# Binding a charged, partly hydrophobic site on a DUF222 protein

Charged side chains are costly to take out of water, whereas hydrophobic ones favor burial, and this site presents both close together. The target is a DUF222 domain-containing protein from Micrococcaceae, whose helices display arginines, leucines and isoleucine near an acidic loop. The binder is an antibody Fv. All structures and binding effects described here are plausible predictions, not measurements.

Target sequence: MRTTRQHLIVAQTVNAISKGQPGVPYVTALSDGWLLSAPTGSKRICHTVEEVWAAVISVFTDPSLLSRLLKHQQAYADDPDNEGLPARTAQVGSGLTARAAV

Starting antibody: VH: QVQLVQSGAEVKKPGASVKVSCKAFGYTFTNYFIHWVRQAPGQGLEWVGWIFPNQGNTKYAQKFQGRVTMTRDTSISTAYMELSRLRSDDTAVYYCARDRELGYLFALDVWGQGTMVTVSS VL: DIQMTQSPSSVSASVGDRVTIACRASQDIDDNLNWYQQRPGKAPQLLIYAADSLHSGVPSRFSGSGSGTDFTLTINSLQPEDFATYYCQQNIEDYYTFGGGTKLEIK

Predicted starting complex, target first:
């Protein structure tokens, strides 16, 4: 089970990697998961990092956009400043994004 | 180089407020919690609270609830702690420190140089 | 809140000695225990995290042990720069509690 601080770090990581893309939901930490708020006003609750990434990835419908997301996830995970939970969060994302690009 | 640089010493009268700043260098400010820890002269360390600069979330020690406010300005990578209704027993060195996950647990791995706040009548 | 009790409050020792400092938590904190060193006039520095893991750059003469409620910091073969105050700190909750400190003085 993750602590409040861990939920906040996951939210920050997903937001930092996905920023600048139209339509991407904003991730807010909850005590037992994450709230994803789309620019359209729709909201959903996720309880795993995989669910959060699946929702973010679903916005990237163009293969070239998915490729750019994958590069951002990998660069984020490789940055020494992001060692630990940020890198692990990004690695979960890159695994899912690589599958989606098939 | 990773570094936290704090504002200079302050002298205040009882009942006043003080605002101490903590500027971050050499890392992504929004990725890490900033804690404030104080130390009265000749005494031990006392945790005041933390802020997560990305979203501005805070948690304060119960002793300081209602008197402390932690804020940040992400455009200049700076965290702030404001303590109001000062008393003489608030006289202390106030440190900011970066909290990061090491392994699977958190620790304060980088500390500012400290800011002496003296409250005297 | 979780209370952290350090003992002794001070200890006198000579260069080359082995010193052991104890820290007790008021409830089970698993391995959520950090140690900090504070030299006179300086800010604290992280020494050990997760009860027994040395922070980067910390000499191997420092070691930590324990879990649950009872923890120990050991310094093998004291050096002149080790005369400082040592603090334990719990982080199992989203708030921190420090021990009262142990001052290590030259004999």
């Amino acid at each position: 089970m993750r602590t409040t601080r861990q939920h906040l770090i996951v939210a920050q990581t997903v937001n930092a990697i996905s920023k600048g893309q139209p339509g991407v939901p904003y991730v807010t930490a909850l005590s037992d998961g994450w709230l994803l708020s789309a620019p359209t006003g729709s909201k959903r609750i996720c309880h795993t990092v995989e669910e959060v990434w699946a929702a973010v990835i679903s916005v990237f419908t163009d293969p070239s956009l998915l490729s750019r997301l994958l590069k951002h996830q990998q660069a984020y995970a490789d940055d020494p400043d992001n060692e630990g939970l940020p890198a692990r969060t990004a690695q979960v994302g890159s695994g899912l994004t690589a599958r989606a690009a098939v | 180089q990773v570094q936290l640089v704090q504002s200079g010493a302050e002298v205040k009268k009882p009942g006043a407020s003080v605002k101490v700043s903590c500027k971050a260098f050499g890392y992504t400010f929004t990725n890490y919690f900033i804690h404030w820890v104080r130390q009265a002269p000749g005494q031990g360390l006392e945790w005041v609270g933390w802020i997560f600069p990305n979203q501005g979330n805070t948690k304060y020690a119960q002793k300081f609830q209602g008197r402390v406010t932690m804020t940040r300005d992400t455009s200049i990578s700076t965290a702030y702690m404001e303590l109001s209704r000062l008393r003489s027993d608030d006289t202390a060195v106030y440190y900011c420190a970066r909290d990061r996950e090491l392994g699977y647990l958190f620790a304060l791995d980088v500390w500012g140089q400290g800011t002496m706040v003296t409250v005297s009548s | 809140d979780i209370q952290m009790t350090q003992s002794p409050s001070s200890v006198s020792a000579s260069v080359g000695d082995r010193v052991t400092i104890a820290c007790r938590a008021s409830q089970d904190i698993d391995d959520n225990l950090n140690w900090y060193q504070q030299r006179p006039g300086k800010a604290p520095q992280l020494l050990i995290y997760a009860a027994d893991s040395l922070h980067s750059g910390v000499p191997s003469r420092f070691s930590g042990s324990g879990s649950g409620t009872d923890f120990t910091l050991t310094i093998n073969s004291l050096q002149p720069e080790d005369f400082a105050t040592y603090y334990c700190q719990q982080n199992i909750e989203d708030y921190y509690t420090f021990g009262g400190g142990t001052k290590l003085e030259i004999k």

Numbering is sequential along each chain, and antibody residues are always marked heavy or light. Each variant is made from and compared with the parent sequence, the best design so far.

## The surroundings of target R5

Heavy F33Y+D99E is predicted to be very harmful. In the parent sequence, heavy F33 of CDR-H1 lies against target R5, L8 and I9, while heavy D99 of CDR-H3 forms a salt bridge with target R5. The variant has no reliable modelled pose. An added hydroxyl and a longer acid may crowd the arginine, but their effects cannot be separated.

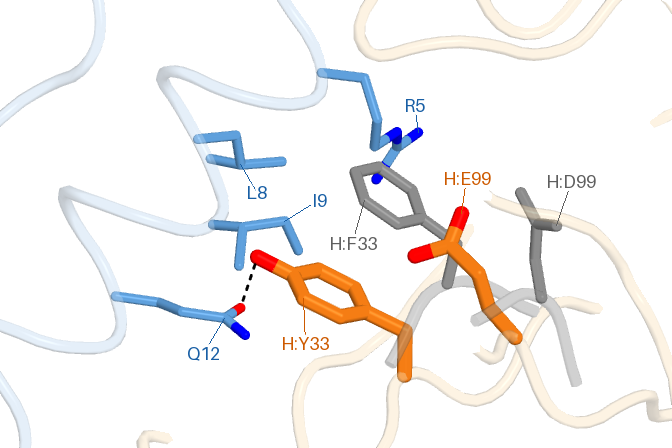
Heavy F33Y+D99E, with old side chains in gray, new ones in orange, and target R5, L8, I9 and Q12 in blue. Only one of the repeated predictions is pictured each time, with dashes for its possible hydrogen bonds; the text goes by what most predictions agree on, which may be fewer bonds.

For light Y96R, in CDR-L3, the predicted effect is also severely harmful. The tyrosine both rests against target R5 and hydrogen-bonds to it; with arginine, no convincing complex emerges. Repulsion between neighboring positive charges is a likely cause.

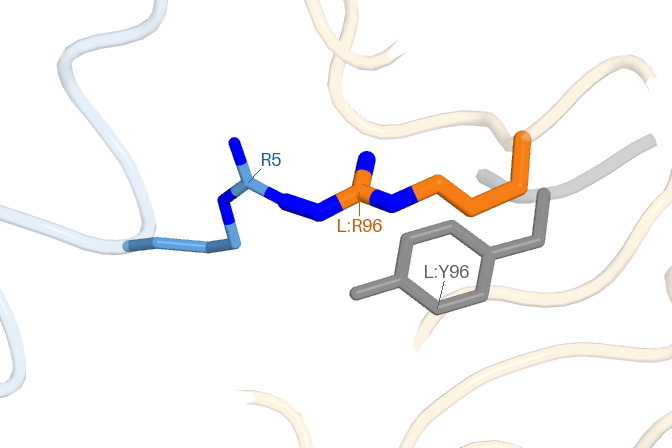
Light Y96R beside target R5.

## CDR-H3 near target L85 and R88

Heavy Y104G is predicted to be harmless but brings no gain, so the parent sequence stands. Glycine gives up the ring's packing against target R88, while heavy E101 gains contact with target G84. The ring appears dispensable here.

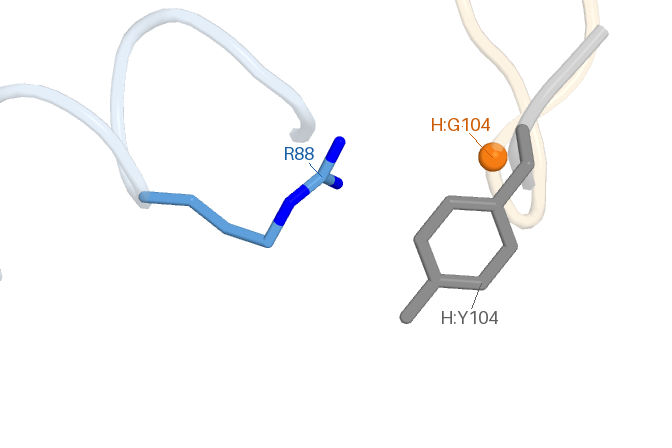
Heavy Y104G beside target R88.

Heavy E101Q is predicted to be helpful and is carried forward. Glutamate forms a salt bridge with target R88, touches target L85 and hydrogen-bonds to its backbone. Glutamine instead nestles against target I9 and L85. Elsewhere, the light N91 backbone gains a hydrogen bond to target R5, light D94 reaches target T3, and heavy N31 loses its bond to target N82. A neutral amide may be cheaper to bury beside hydrophobic residues, enough to outweigh a salt bridge.

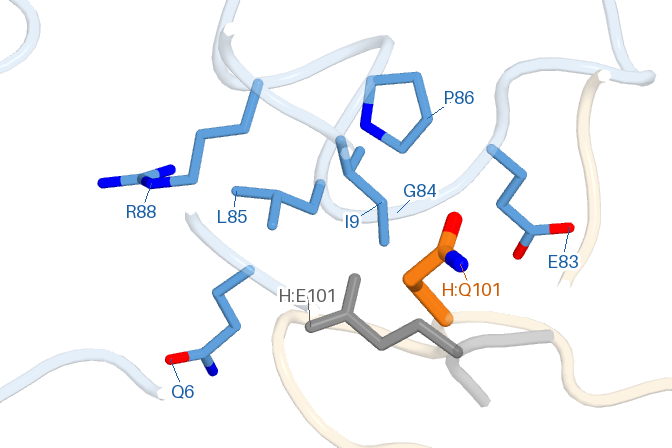
Heavy E101Q among target residues including I9, L85 and R88.

## The CDR3 loops along target R5 to I9

The prediction for light E93D is neutral, and the edit is not kept. Either acid hydrogen-bonds to target R5 through its own backbone, which probably makes side-chain length unimportant. Links from heavy Q55 to target Y26 and from heavy D99 to target R5 disappear without evident cost.

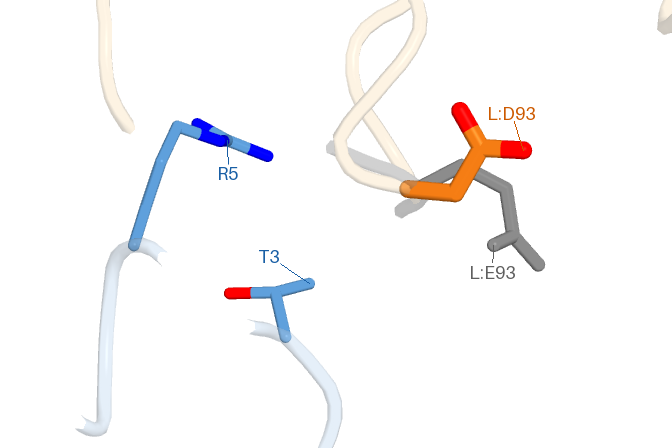
Light E93D with target T3 and R5.

Light Y96W is predicted to be highly harmful. Tyrosine supplies packing and a hydrogen bond to target R5, whereas the tryptophan variant cannot be placed with confidence. Since arginine also fares badly, this position seems to need tyrosine's size, its hydroxyl or both.

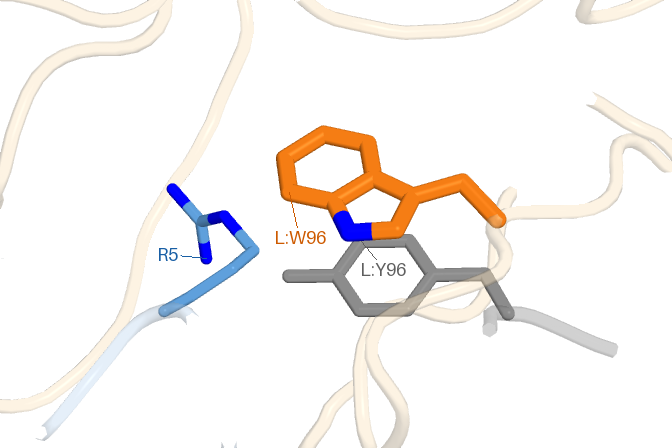
Light Y96W next to target R5.

A strongly harmful effect is predicted for heavy F106Y. Phenylalanine lies across target R5, Q6 and I9, but tyrosine retains only the isoleucine contact. Heavy Q101 gains packing with target G84, and heavy Q55 loses its bond to target Y26. The extra hydroxyl may not fit, forcing the ring to shift.

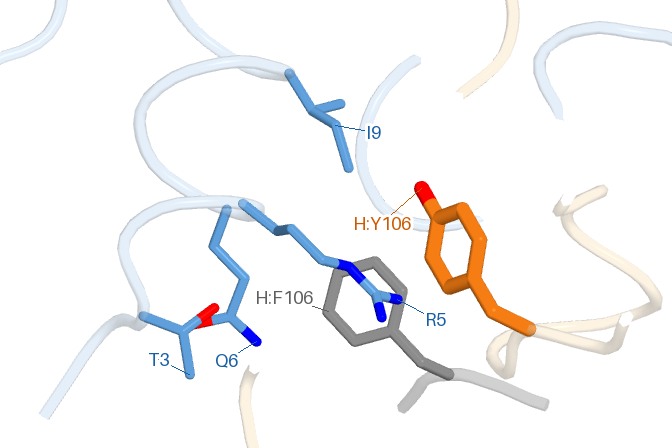
Heavy F106Y with target T3, R5, Q6 and I9.

## The flanks at target D81 and the N-terminus

Heavy Y32F, in CDR-H1, is predicted to be harmless, leaving the parent sequence as it is. Removing the hydroxyl removes a hydrogen bond to the backbone of target D81, which phenylalanine only grazes. That bond apparently contributes little, perhaps because water can replace it.

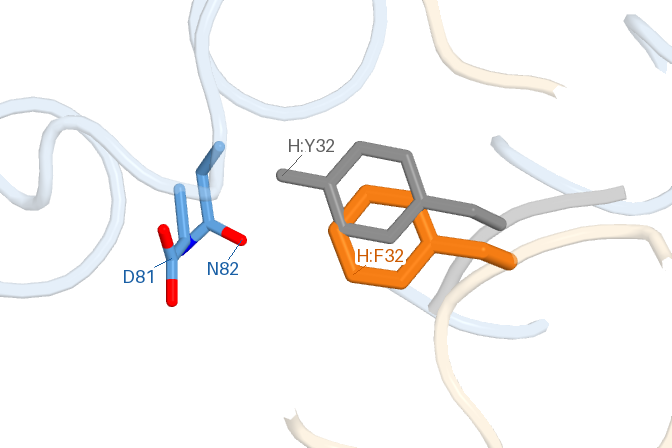
Heavy Y32F near target D81 and N82.

Light I92Y is predicted to be helpful and joins the parent sequence. Isoleucine scarcely reaches target T3, whereas tyrosine lies against target R2 and hydrogen-bonds to it through its own backbone. Heavy W50 also gains contact with target T4, although the salt bridge from heavy D99 to target R5 is lost. A broad aromatic face plausibly suits arginine better than a short, branched chain does.

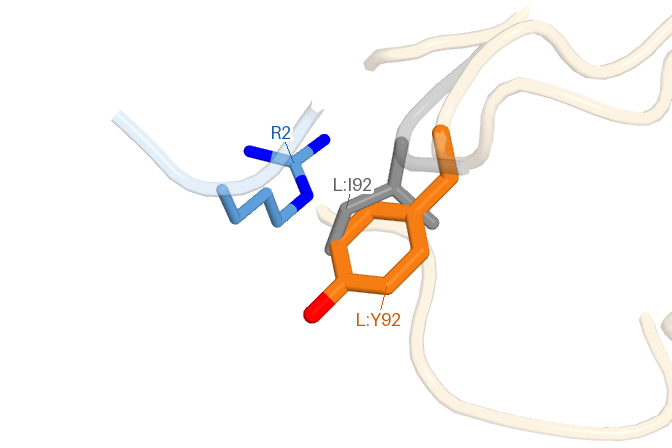
Light I92Y beside target R2.

## Contacts across the target helices

Together, heavy Y104Q + light D94Q are predicted to be very harmful. In the parent sequence, heavy Y104 touches and hydrogen-bonds to target R88. Light D94 packs against target T3 and T4, hydrogen-bonds to the side chain of target T4 and the backbone of target T4 and R5, and pairs with that arginine's charge. The variant yields no dependable pose. The earlier tolerance of heavy Y104G casts suspicion on losing the aspartate, but neither edit is tested alone.

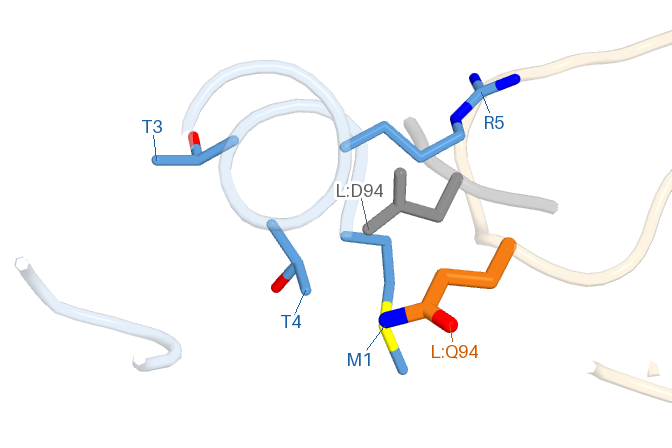
Light D94Q with target M1, T3, T4 and R5.

Heavy N31Q+F106N is predicted to be harmful. At heavy position 31, in CDR-H1, a hydrogen bond to target Q12 gives way to simple packing. At heavy position 106, packing against target R5 and I9 becomes a hydrogen bond to the arginine. Heavy L102 also gains contact with target E83. Either the lost hydrophobic cover or the lost bond could account for the decline.

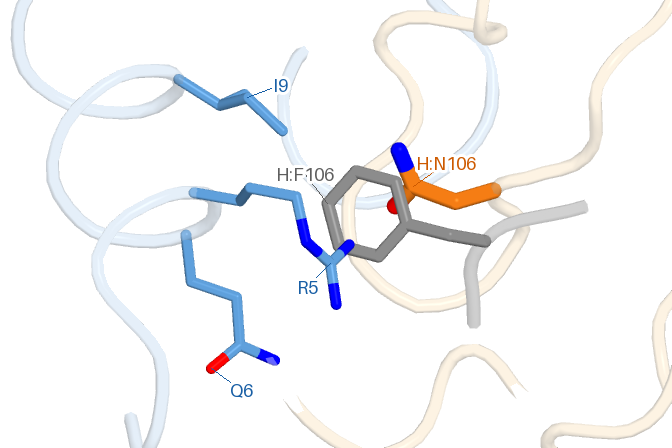
Heavy F106N with target R5, Q6 and I9.

With heavy D99Y, the predicted effect is severely harmful. The aspartate has no persistent target contact in this parent sequence, so lost contacts do not explain why the variant lacks a credible pose. A bulky ring may intrude on the space that target R5 occupies.

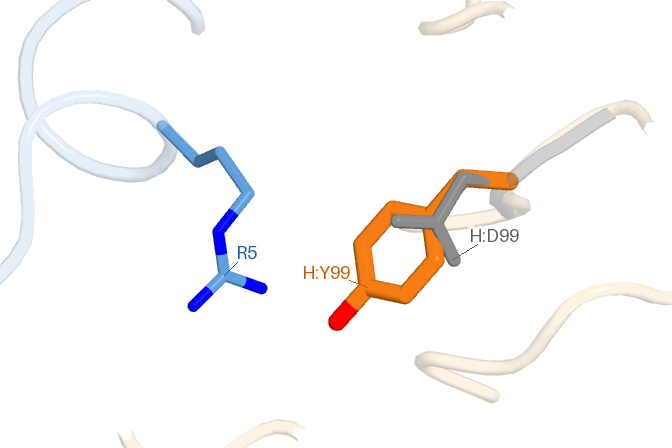
Heavy D99Y laid onto the parent sequence's pose, beside target R5.

## The loop from target P80 to E83

Heavy Y32N is predicted to be helpful and is retained. Tyrosine hydrogen-bonds to the backbone of target D81, while asparagine makes no lasting contact with the target. The contacts do not explain the gain, since phenylalanine loses the same bond without benefit.

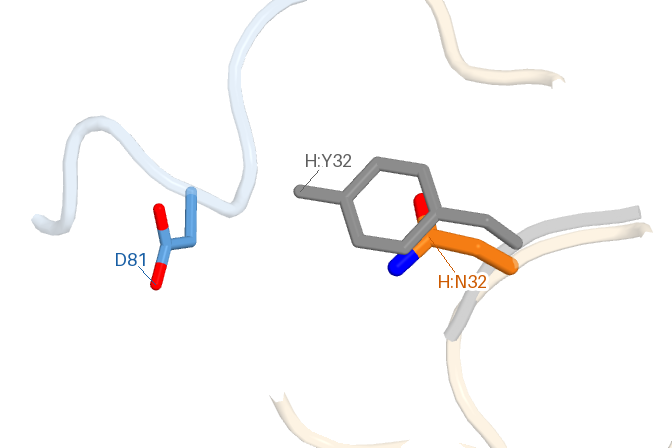
Heavy Y32N near target D81.

Heavy R100E, in CDR-H3, is predicted to be highly harmful. Arginine hydrogen-bonds to the backbone of target P80 and D81 and forms a salt bridge with target E83; glutamate keeps none of this. Heavy Q101 also loses its hold on target L85, and heavy G103 its backbone bond to target E83, although heavy Y104 now touches that leucine. A negative charge facing carbonyls and acids probably pushes the loops apart.

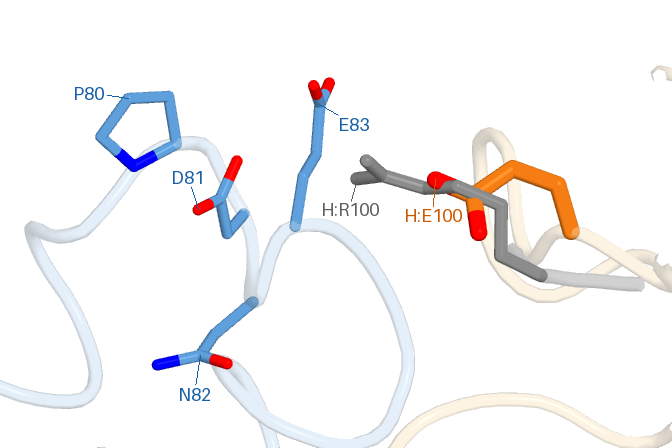
Heavy R100E with target P80, D81, N82 and E83.

## The CDR-L3 backbone and CDR-H2

In the current parent sequence, light E93D is again predicted to be neutral and is not adopted. Its backbone hydrogen bond to target R5 persists. This time heavy Q55 gains the bond to target Y26, suggesting a marginal contact that comes and goes.

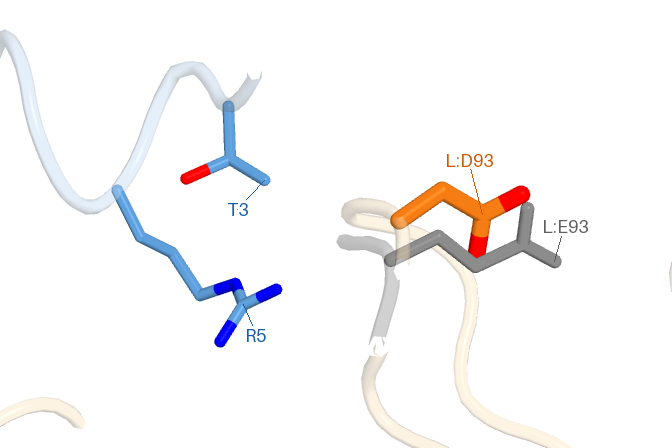
Light E93D beside target T3 and R5.

Heavy Q55E + light N91S is predicted to be helpful, and both edits are kept. Heavy Q55, in CDR-H2, only brushes target L8, A11, N15, Y26 and V27, whereas glutamate settles against target Y26 and hydrogen-bonds to it. Light S91 preserves the backbone bond to target R5, and heavy D99 regains its salt bridge with that residue. Carboxylate is a strong hydrogen-bond acceptor, and serine may leave more room around the arginine, but neither edit can be credited alone.

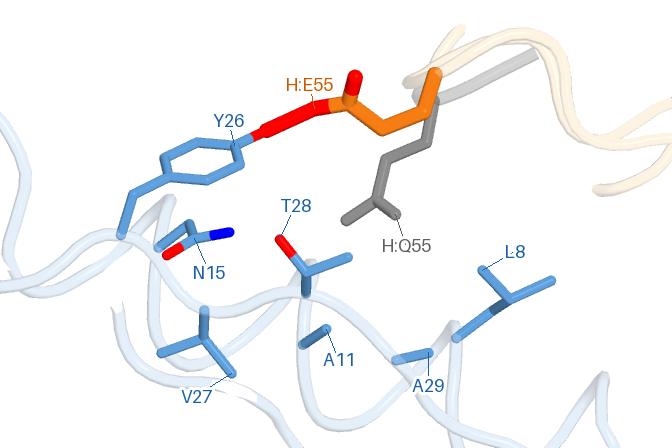
Heavy Q55E among target residues including L8, A11, N15, Y26 and V27.

## The whole interface

The best design carries heavy Y32N+Q55E+E101Q and light N91S+I92Y. It is predicted to be far better than the starting antibody, and its interface is modelled with confidence.

Its sequence: VH: QVQLVQSGAEVKKPGASVKVSCKAFGYTFTNNFIHWVRQAPGQGLEWVGWIFPNEGNTKYAQKFQGRVTMTRDTSISTAYMELSRLRSDDTAVYYCARDRQLGYLFALDVWGQGTMVTVSS VL: DIQMTQSPSSVSASVGDRVTIACRASQDIDDNLNWYQQRPGKAPQLLIYAADSLHSGVPSRFSGSGSGTDFTLTINSLQPEDFATYYCQQSYEDYYTFGGGTKLEIK

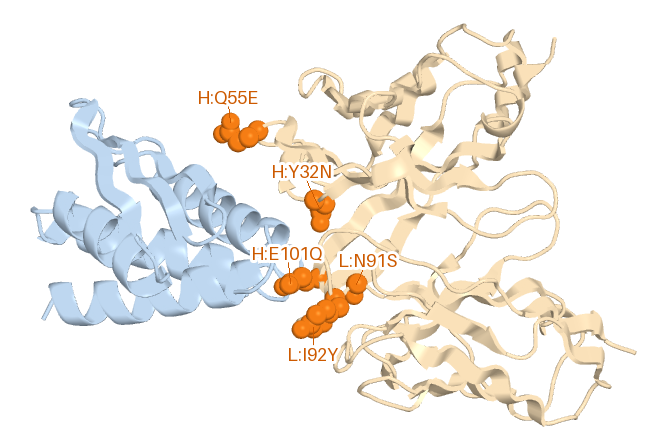
The whole complex, with the target in pale blue, the antibody in pale orange, and side chains that differ from the start as orange spheres.

The predictions favor a close-fitting enclosure for target R5, built from acids at light D94 and heavy D99 and rings at light Y96, heavy F33 and heavy F106. Of these, light D94 and heavy F33 are edited only in pairs, so their individual roles are less certain. Heavy W50 and F52, never edited, extend the aromatic surface over target L8.

Around this core, the predictions favor positive heavy R100 facing the acidic loop, neutral heavy Q101 beside target L85, and aromatic light Y92 against target R2. They also prefer asparagine at heavy position 32 and, as a pair, acidic heavy E55 with small light S91. Light E93 tolerates a shorter acid, and heavy Y104 can give way to glycine.

The changes to avoid are extra bulk or positive charge around target R5, a hydroxyl on heavy F106, and negative charge at heavy position 100.